Mutating a minibinder against SdhE

The target is the FAD assembly factor SdhE from Hyphomicrobiales.

Target sequence: MSGAEAKNLELSERQKRVLFRSCHRGMREMDLLLGRFADAEIDKLSERELDDYERLLEAPDRDVFSWFTGEAATPCLYDTPLLRKIRAFHSHAGPIHT

Starting binder: DEEDEIEILKYFRLYYRLMRIIEKTGNERFREFKRRLKSNYRELVLIFPKYRSGEDREEVRRELESLMKRFEEFLEEFLRFILSRRSQ

Folding the sequences together gives this model.
């Protein structure tokens, strides 16, 4: 059983949907970027952070990825504390355990 | 088998997208990432015809699983490098 499946037993319907969508993108790099973050952090996000996350999930995956790689500037609508948390999550040296 | 083929095609597309980023950036620090990505891609090209032929299904399945794992490990390291570079 994966950590994501175990967390699903304890999560709200909203959190379960966000977690599922984060792990089931059309691009492998986006699965890793969003899915790894959601696996580790979904149970800790505030309602405002979930609002921002759901908005991010509606944006095209290629655009979102380009904001993280720096190929494009992040639009201010998406430049939120949540986005910065995702960026920080992946930039640290240590692995994140579930 | 069609579901499995769709999954494999995602890795062909992953190669293309990541190589574009590496080439566009032109950074010498990407040299090792470029070499590793090309190595993984070469294996994928060799495995895919075996998959489609249907021969040696267990061996091919194991090879694909191992390769997919190495792609995922590569991707994790690549993302960490990219995001660390921009975290400032």

All structures and binding effects here are computed predictions, not experimental measurements.

The first variant combines L14W in the binder's first helix with L75I in its third. Leu14 lies against the target's Glu29, and Leu75 against its Arg28, Glu29 and Leu32. The pair is predicted to be very harmful, with no reliable binding pose. Tryptophan may be too bulky here, though the two effects cannot be separated.

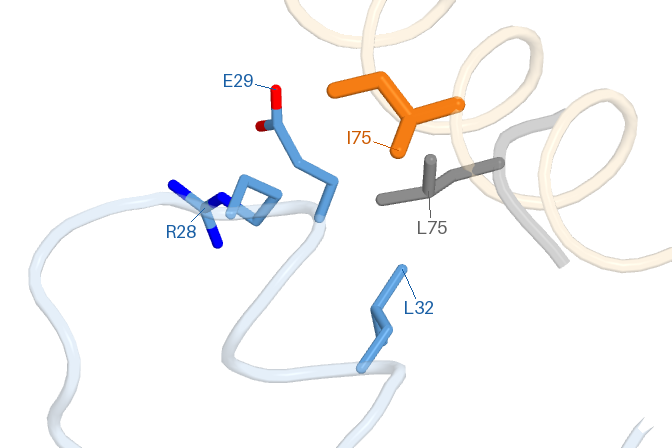
L75I beside target Arg28, Glu29 and Leu32, with the old side chain gray, the new one orange and target residues blue. Only one of the repeated predictions is pictured each time, with dashes for its possible hydrogen bonds; only those that persist from model to model count as bonds in the text.

R80Y and L83N both fall in the third helix. Arg80 hydrogen-bonds to the target backbone at His92 and Ala93, while Leu83 rests on target Phe68, His90 and Ser91. This is predicted to be harmful, and the placement becomes uncertain. Asparagine probably covers that aromatic patch poorly, and tyrosine may not reproduce arginine's hydrogen bonds.

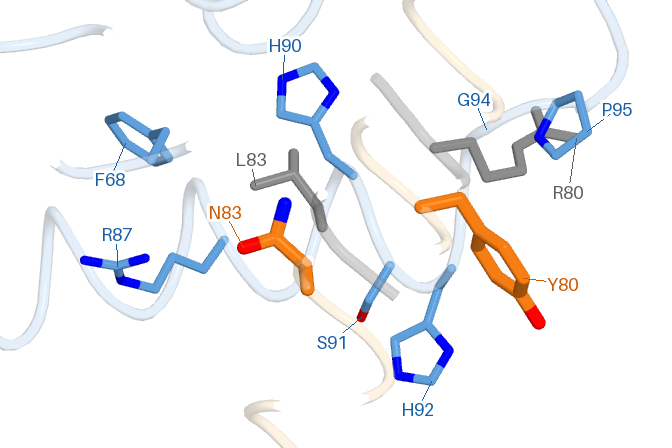
R80Y and L83N near target Phe68, His90, Ser91 and His92.

L83E changes the same leucine, while R86S replaces a third-helix arginine that touches target Gly70 and sits near the similarly charged Arg87. The prediction is strongly harmful, with no dependable complex. Any relief of repulsion may be outweighed by putting a carboxylate against Phe68.

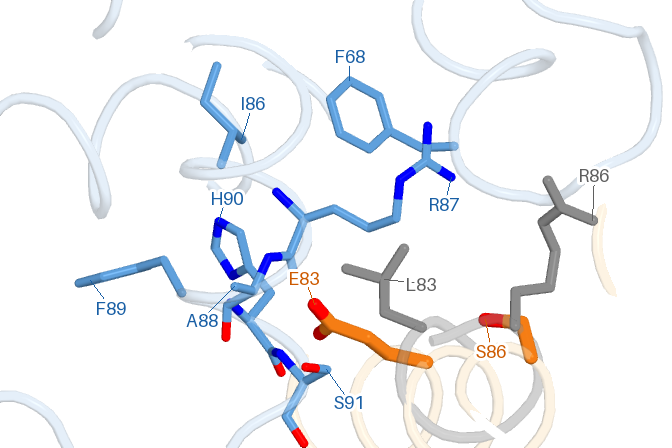
L83E and R86S, overlaid on the starting pose, near target Phe68, Arg87 and His90.

L75H, R80H, L83E and R86A span the third helix's contacts, from target Leu32 to Phe68, Gly70 and Ala93. Together they are predicted to be very harmful, leaving the pose unresolved. Making two interface leucines polar is a plausible cause.

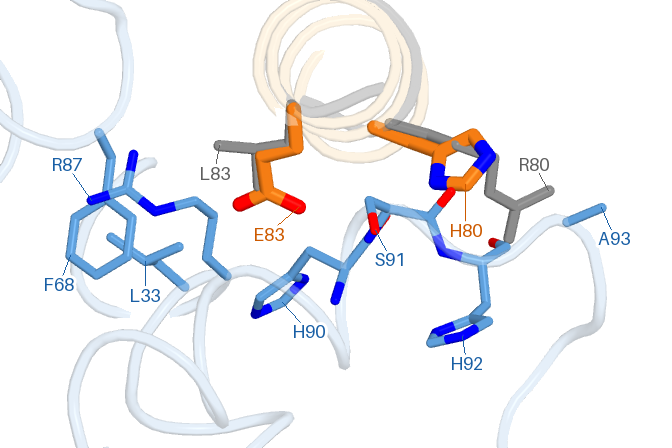
L83E and R80H, overlaid on the starting pose, near target Phe68, His90 and Ala93.

Y11F alters a first-helix tyrosine lying on target Arg28, and I82T a third-helix isoleucine lying on target Thr69. The pair is predicted to do great harm, and docking becomes unreliable. Losing a hydroxyl and some nonpolar surface could matter, but the starting contacts do not explain so large an effect.

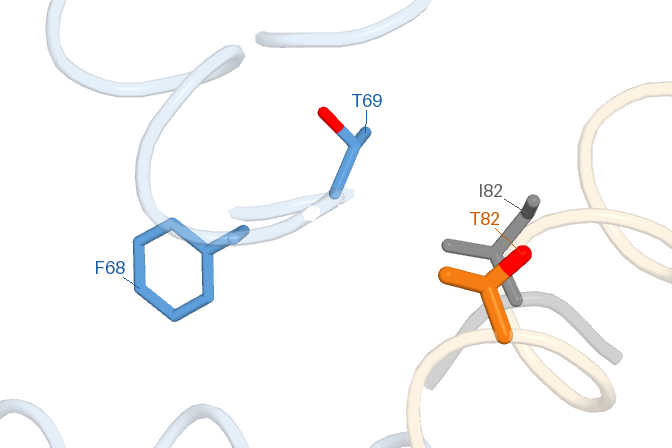
I82T beside target Phe68 and Thr69.

Next come R17Y and R20K in the first helix, with E72S and L79A in the third. Arg17 touches target Met27 and forms a salt bridge with Glu29, and Arg20 sits near target Arg62. Glu72 grazes the target's Arg28 and Leu32, while Leu79 contacts its Leu32 and Phe65. The set is predicted to be highly harmful, with no settled pose, perhaps because it removes both a salt bridge and hydrophobic packing.

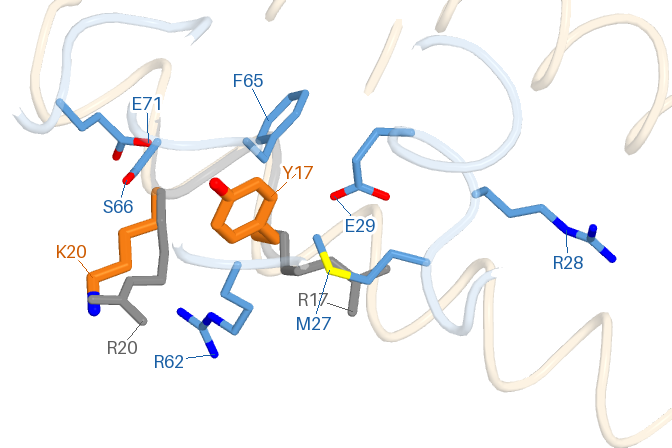
R17Y and R20K, overlaid on the starting pose, near target Met27, Glu29 and Arg62.

L14R, L75F, I82T and L83T replace aliphatic residues facing target Glu29, Leu32, Thr69 and Phe68, respectively. A very harmful effect is predicted, without a trustworthy pose. The larger side chains may crowd the interface, while the threonines offer less nonpolar surface.

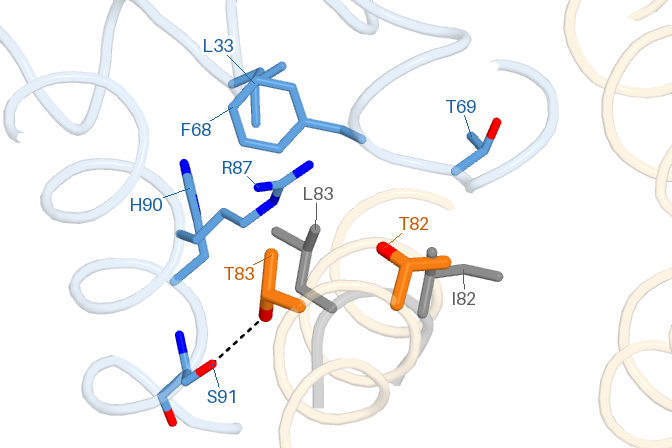
L83T and I82T near target Phe68, Thr69 and His90.

K10D reverses the charge of a first-helix lysine lying against target Arg28. It comes with L14Y, L83H and R86T, at positions facing target Glu29, Phe68 and Gly70. This is predicted to be severely harmful, and no clear complex forms. Aspartate could suit Arg28, but any gain may be swamped by replacing the two leucines with rings.

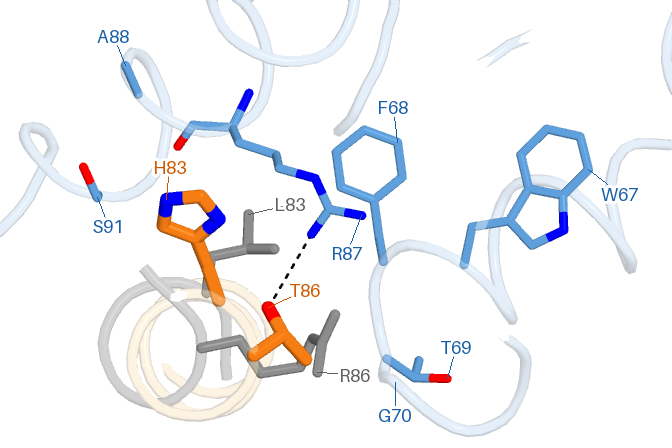
L83H and R86T near target Phe68, Gly70 and Arg87.

L79Q changes the leucine on target Leu32 and Phe65, and R86T the arginine by target Gly70. The result is predicted to be very harmful, with the binder's position in doubt. Glutamine's polar amide probably suits those hydrophobic neighbours badly.

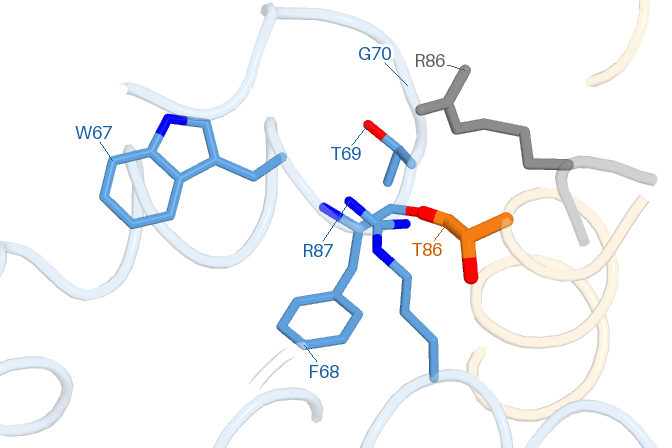
R86T near target Thr69, Gly70 and Arg87.

Y11E, L75I, L79F and R86Q alter contacts with target Arg28, Leu32, Phe65 and Gly70. The combination is predicted to be strongly harmful and yields no credible pose. Losing the ring at 11 or adding one at 79 could be responsible, the latter suggesting that shape matters as well as hydrophobicity.

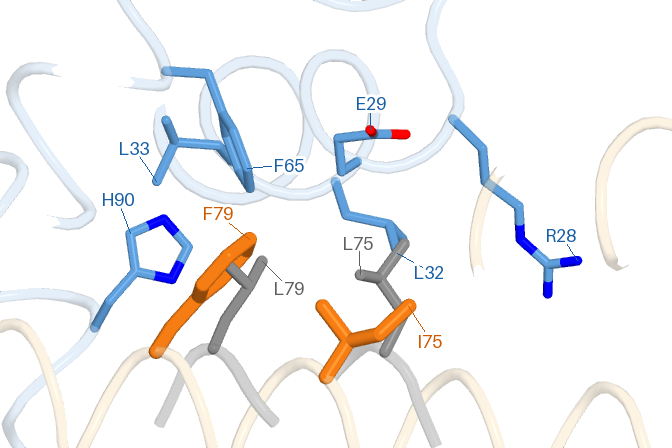
L79F and L75I near target Glu29, Leu32 and Phe65.

R17E, R80A, L83F and R86K change the residues that meet target Glu29, Ala93, Phe68 and Gly70, respectively. They are predicted to be harmful, leaving the arrangement uncertain. Glutamate would likely repel Glu29, and alanine has no side-chain hydrogen bond to offer.

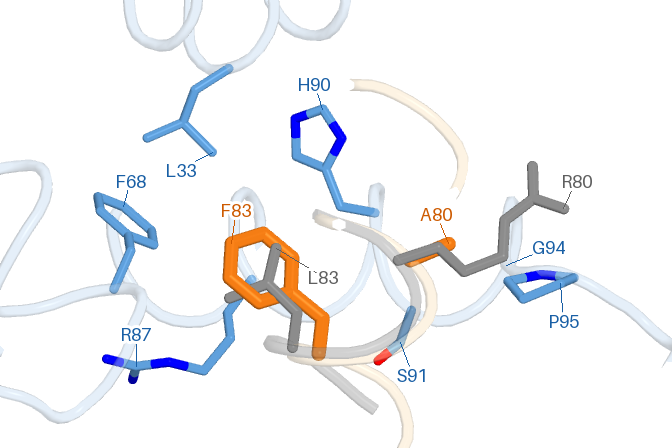
L83F and R80A near target Phe68, His90 and Ser91.

R17M, L79Y, R80I and R86L replace the arginines facing target Glu29, Ala93 and Gly70, plus the leucine on target Phe65. Here the prediction is very harmful, with no convincing pose. Extra nonpolar surface apparently cannot offset lost polar contacts or a poorer fit at 79.

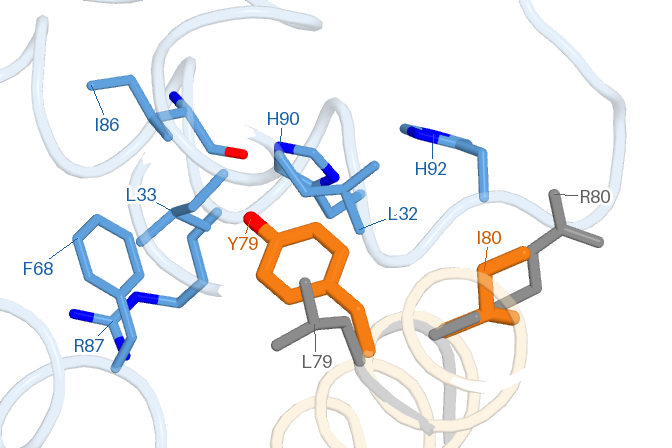
R80I and L79Y, overlaid on the starting pose, near target Leu32, Phe68 and His90.

The running best is still the starting binder. E76L replaces its third-helix glutamate that lies against target Leu32 and Arg36 and forms a salt bridge with the latter. This mutation is predicted to be very helpful, and the variant becomes the running best. Leu76 touches both residues, probably matching Leu32 and the hydrocarbon stem of Arg36 better than a carboxylate does. Binder Glu72 now packs against target Leu32, and binder Leu79 reaches target Leu33. The costs are the salt bridge, the packing of Lys10 on target Arg28 and Arg80 on target Ala93, and Ser84's hydrogen bond to target Ser91.

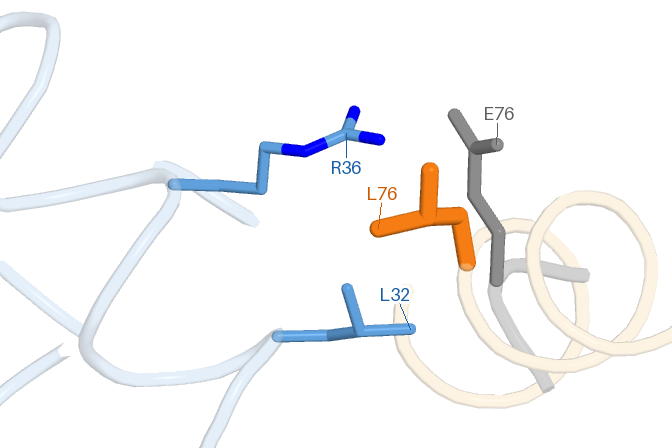
E76L beside target Leu32 and Arg36.

On that background, L75I and I82L swap isomers at positions touching target Glu29 and Leu32, and target Thr69, respectively. The pair is predicted to be helpful and is carried forward. Ile75 keeps both contacts, while Leu82 only brushes Thr69. Binder Lys10 gains a salt bridge with target Asp31, and binder Leu14 meets target Arg28, suggesting a small repositioning. Neither mutation can take sole credit, but the earlier losses with L75I may reflect its companions or the absence of Leu76.

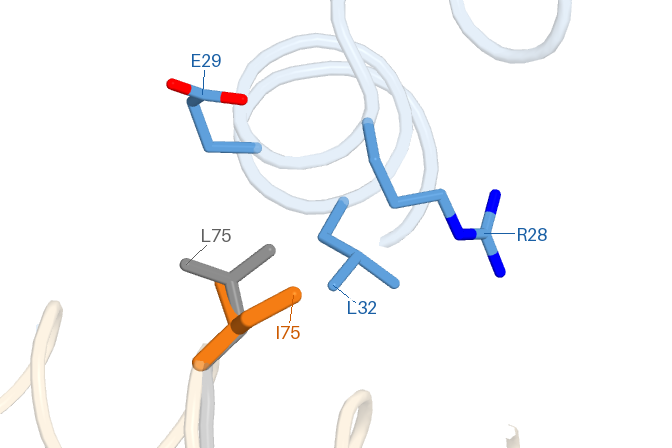
L75I beside target Arg28, Glu29 and Leu32.

R17K, L18F, E72K and L83M are applied to this running best. Arg17 pairs with target Glu29, and its neighbour Leu18 skims target Glu29 and Phe65. Glu72 now forms salt bridges with the target's Arg28 and Arg36, and Leu83 contacts its Phe68, Arg87 and His90. The variant is predicted to be very harmful and loses its defined pose. A lysine facing two arginines is one likely cause.

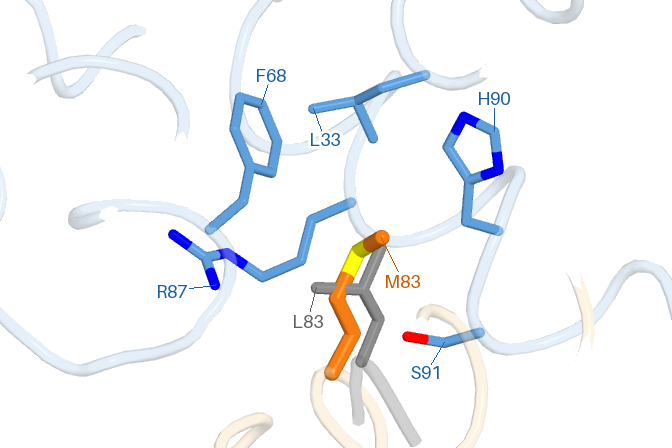
L83M near target Phe68, Arg87 and His90.

L18R and L83F enlarge the leucines by target Phe65 and Phe68. Substantial harm is predicted, again without a reliable pose. Arginine may be awkward beside Phe65, and phenylalanine may not fit the space leucine fills.

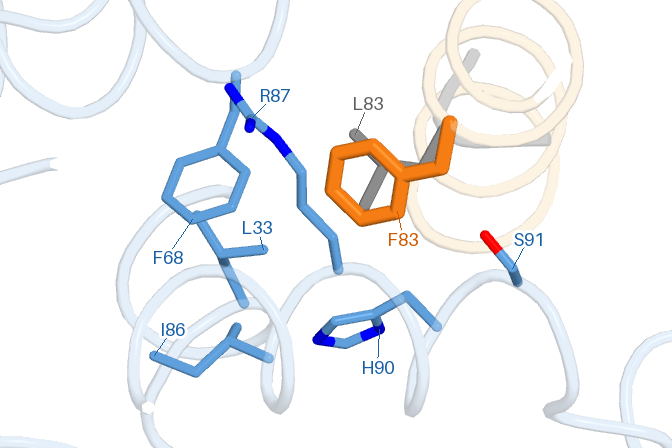
L83F near target Phe68, Arg87 and His90.

Another variant combines I21R, S39R, E72D and R86Q. Ile21, in the first helix, rests on target Phe65 and Glu71, and Glu72 pairs with target Arg28 and Arg36. Neither Ser39, in the second helix, nor Arg86 has a persistent target contact in the running best. The set is predicted to be helpful and is kept. Arg21 forms a salt bridge with target Glu71 and hydrogen-bonds to Thr69's side chain and backbone. Gln86 also bonds to that backbone and touches target Gly70. Asp72 retains the Arg28 bridge but not the one to Arg36, and Arg39 makes no steady contact. The new polar bonds plausibly explain the gain, although no mutation is isolated.

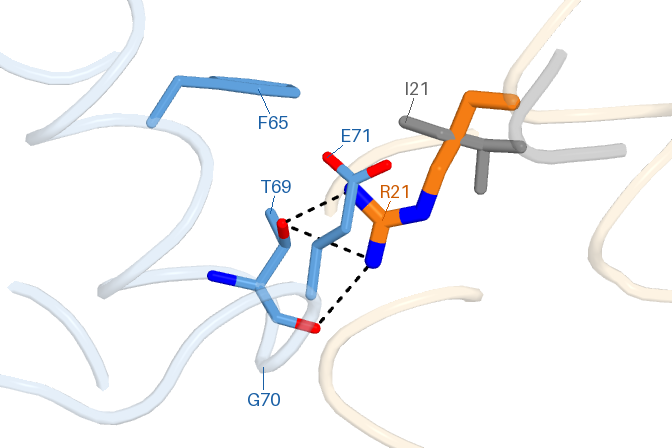
I21R near target Phe65, Thr69, Gly70 and Glu71.

The best design overall carries I21R, S39R, E72D, L75I, E76L, I82L and R86Q. It has a confidently modelled interface and is predicted to be a large improvement on the start.

Final binder: DEEDEIEILKYFRLYYRLMRRIEKTGNERFREFKRRLKRNYRELVLIFPKYRSGEDREEVRRELESLMKRFDEFILEFLRFLLSRQSQ

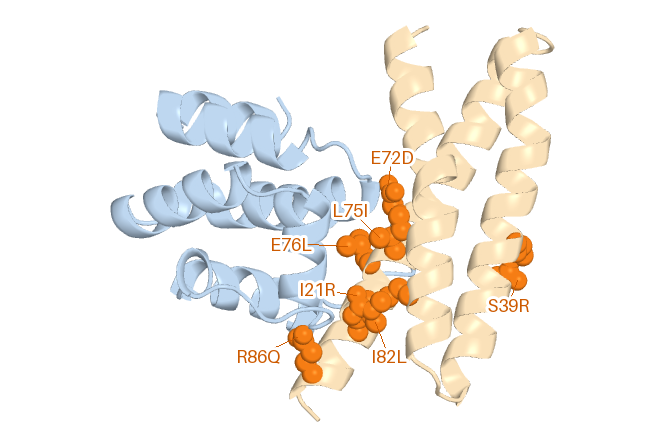
The final complex, with the target pale blue, the binder pale orange and mutated side chains as orange spheres.

The predictions favor an aliphatic face on the binder's third helix: Ile75 and Leu76 against target Leu32, Leu79 against target His90, and Leu83 against target Phe68 and His90. Leucine at 76 has the clearest support, being the only mutation tested alone. Around that face, they favor complementary charges: binder Lys10 with target Asp31, Arg17 with Glu29, Arg21 and Lys24 with Glu71, and Asp72 with Arg28. Binder Tyr11, Arg80 and Gln86 add hydrogen bonds to target Arg28, Ala93 and Thr69, respectively.

The predictions disfavor larger residues at binder positions 14 and 18, a positive charge at 72, and replacing Tyr11, Arg17, Leu79, Arg80 or Leu83. Even hydrophobic substitutes at 79 and 83 appear only in losing variants, though each of these warnings comes from combined mutations and remains an inference.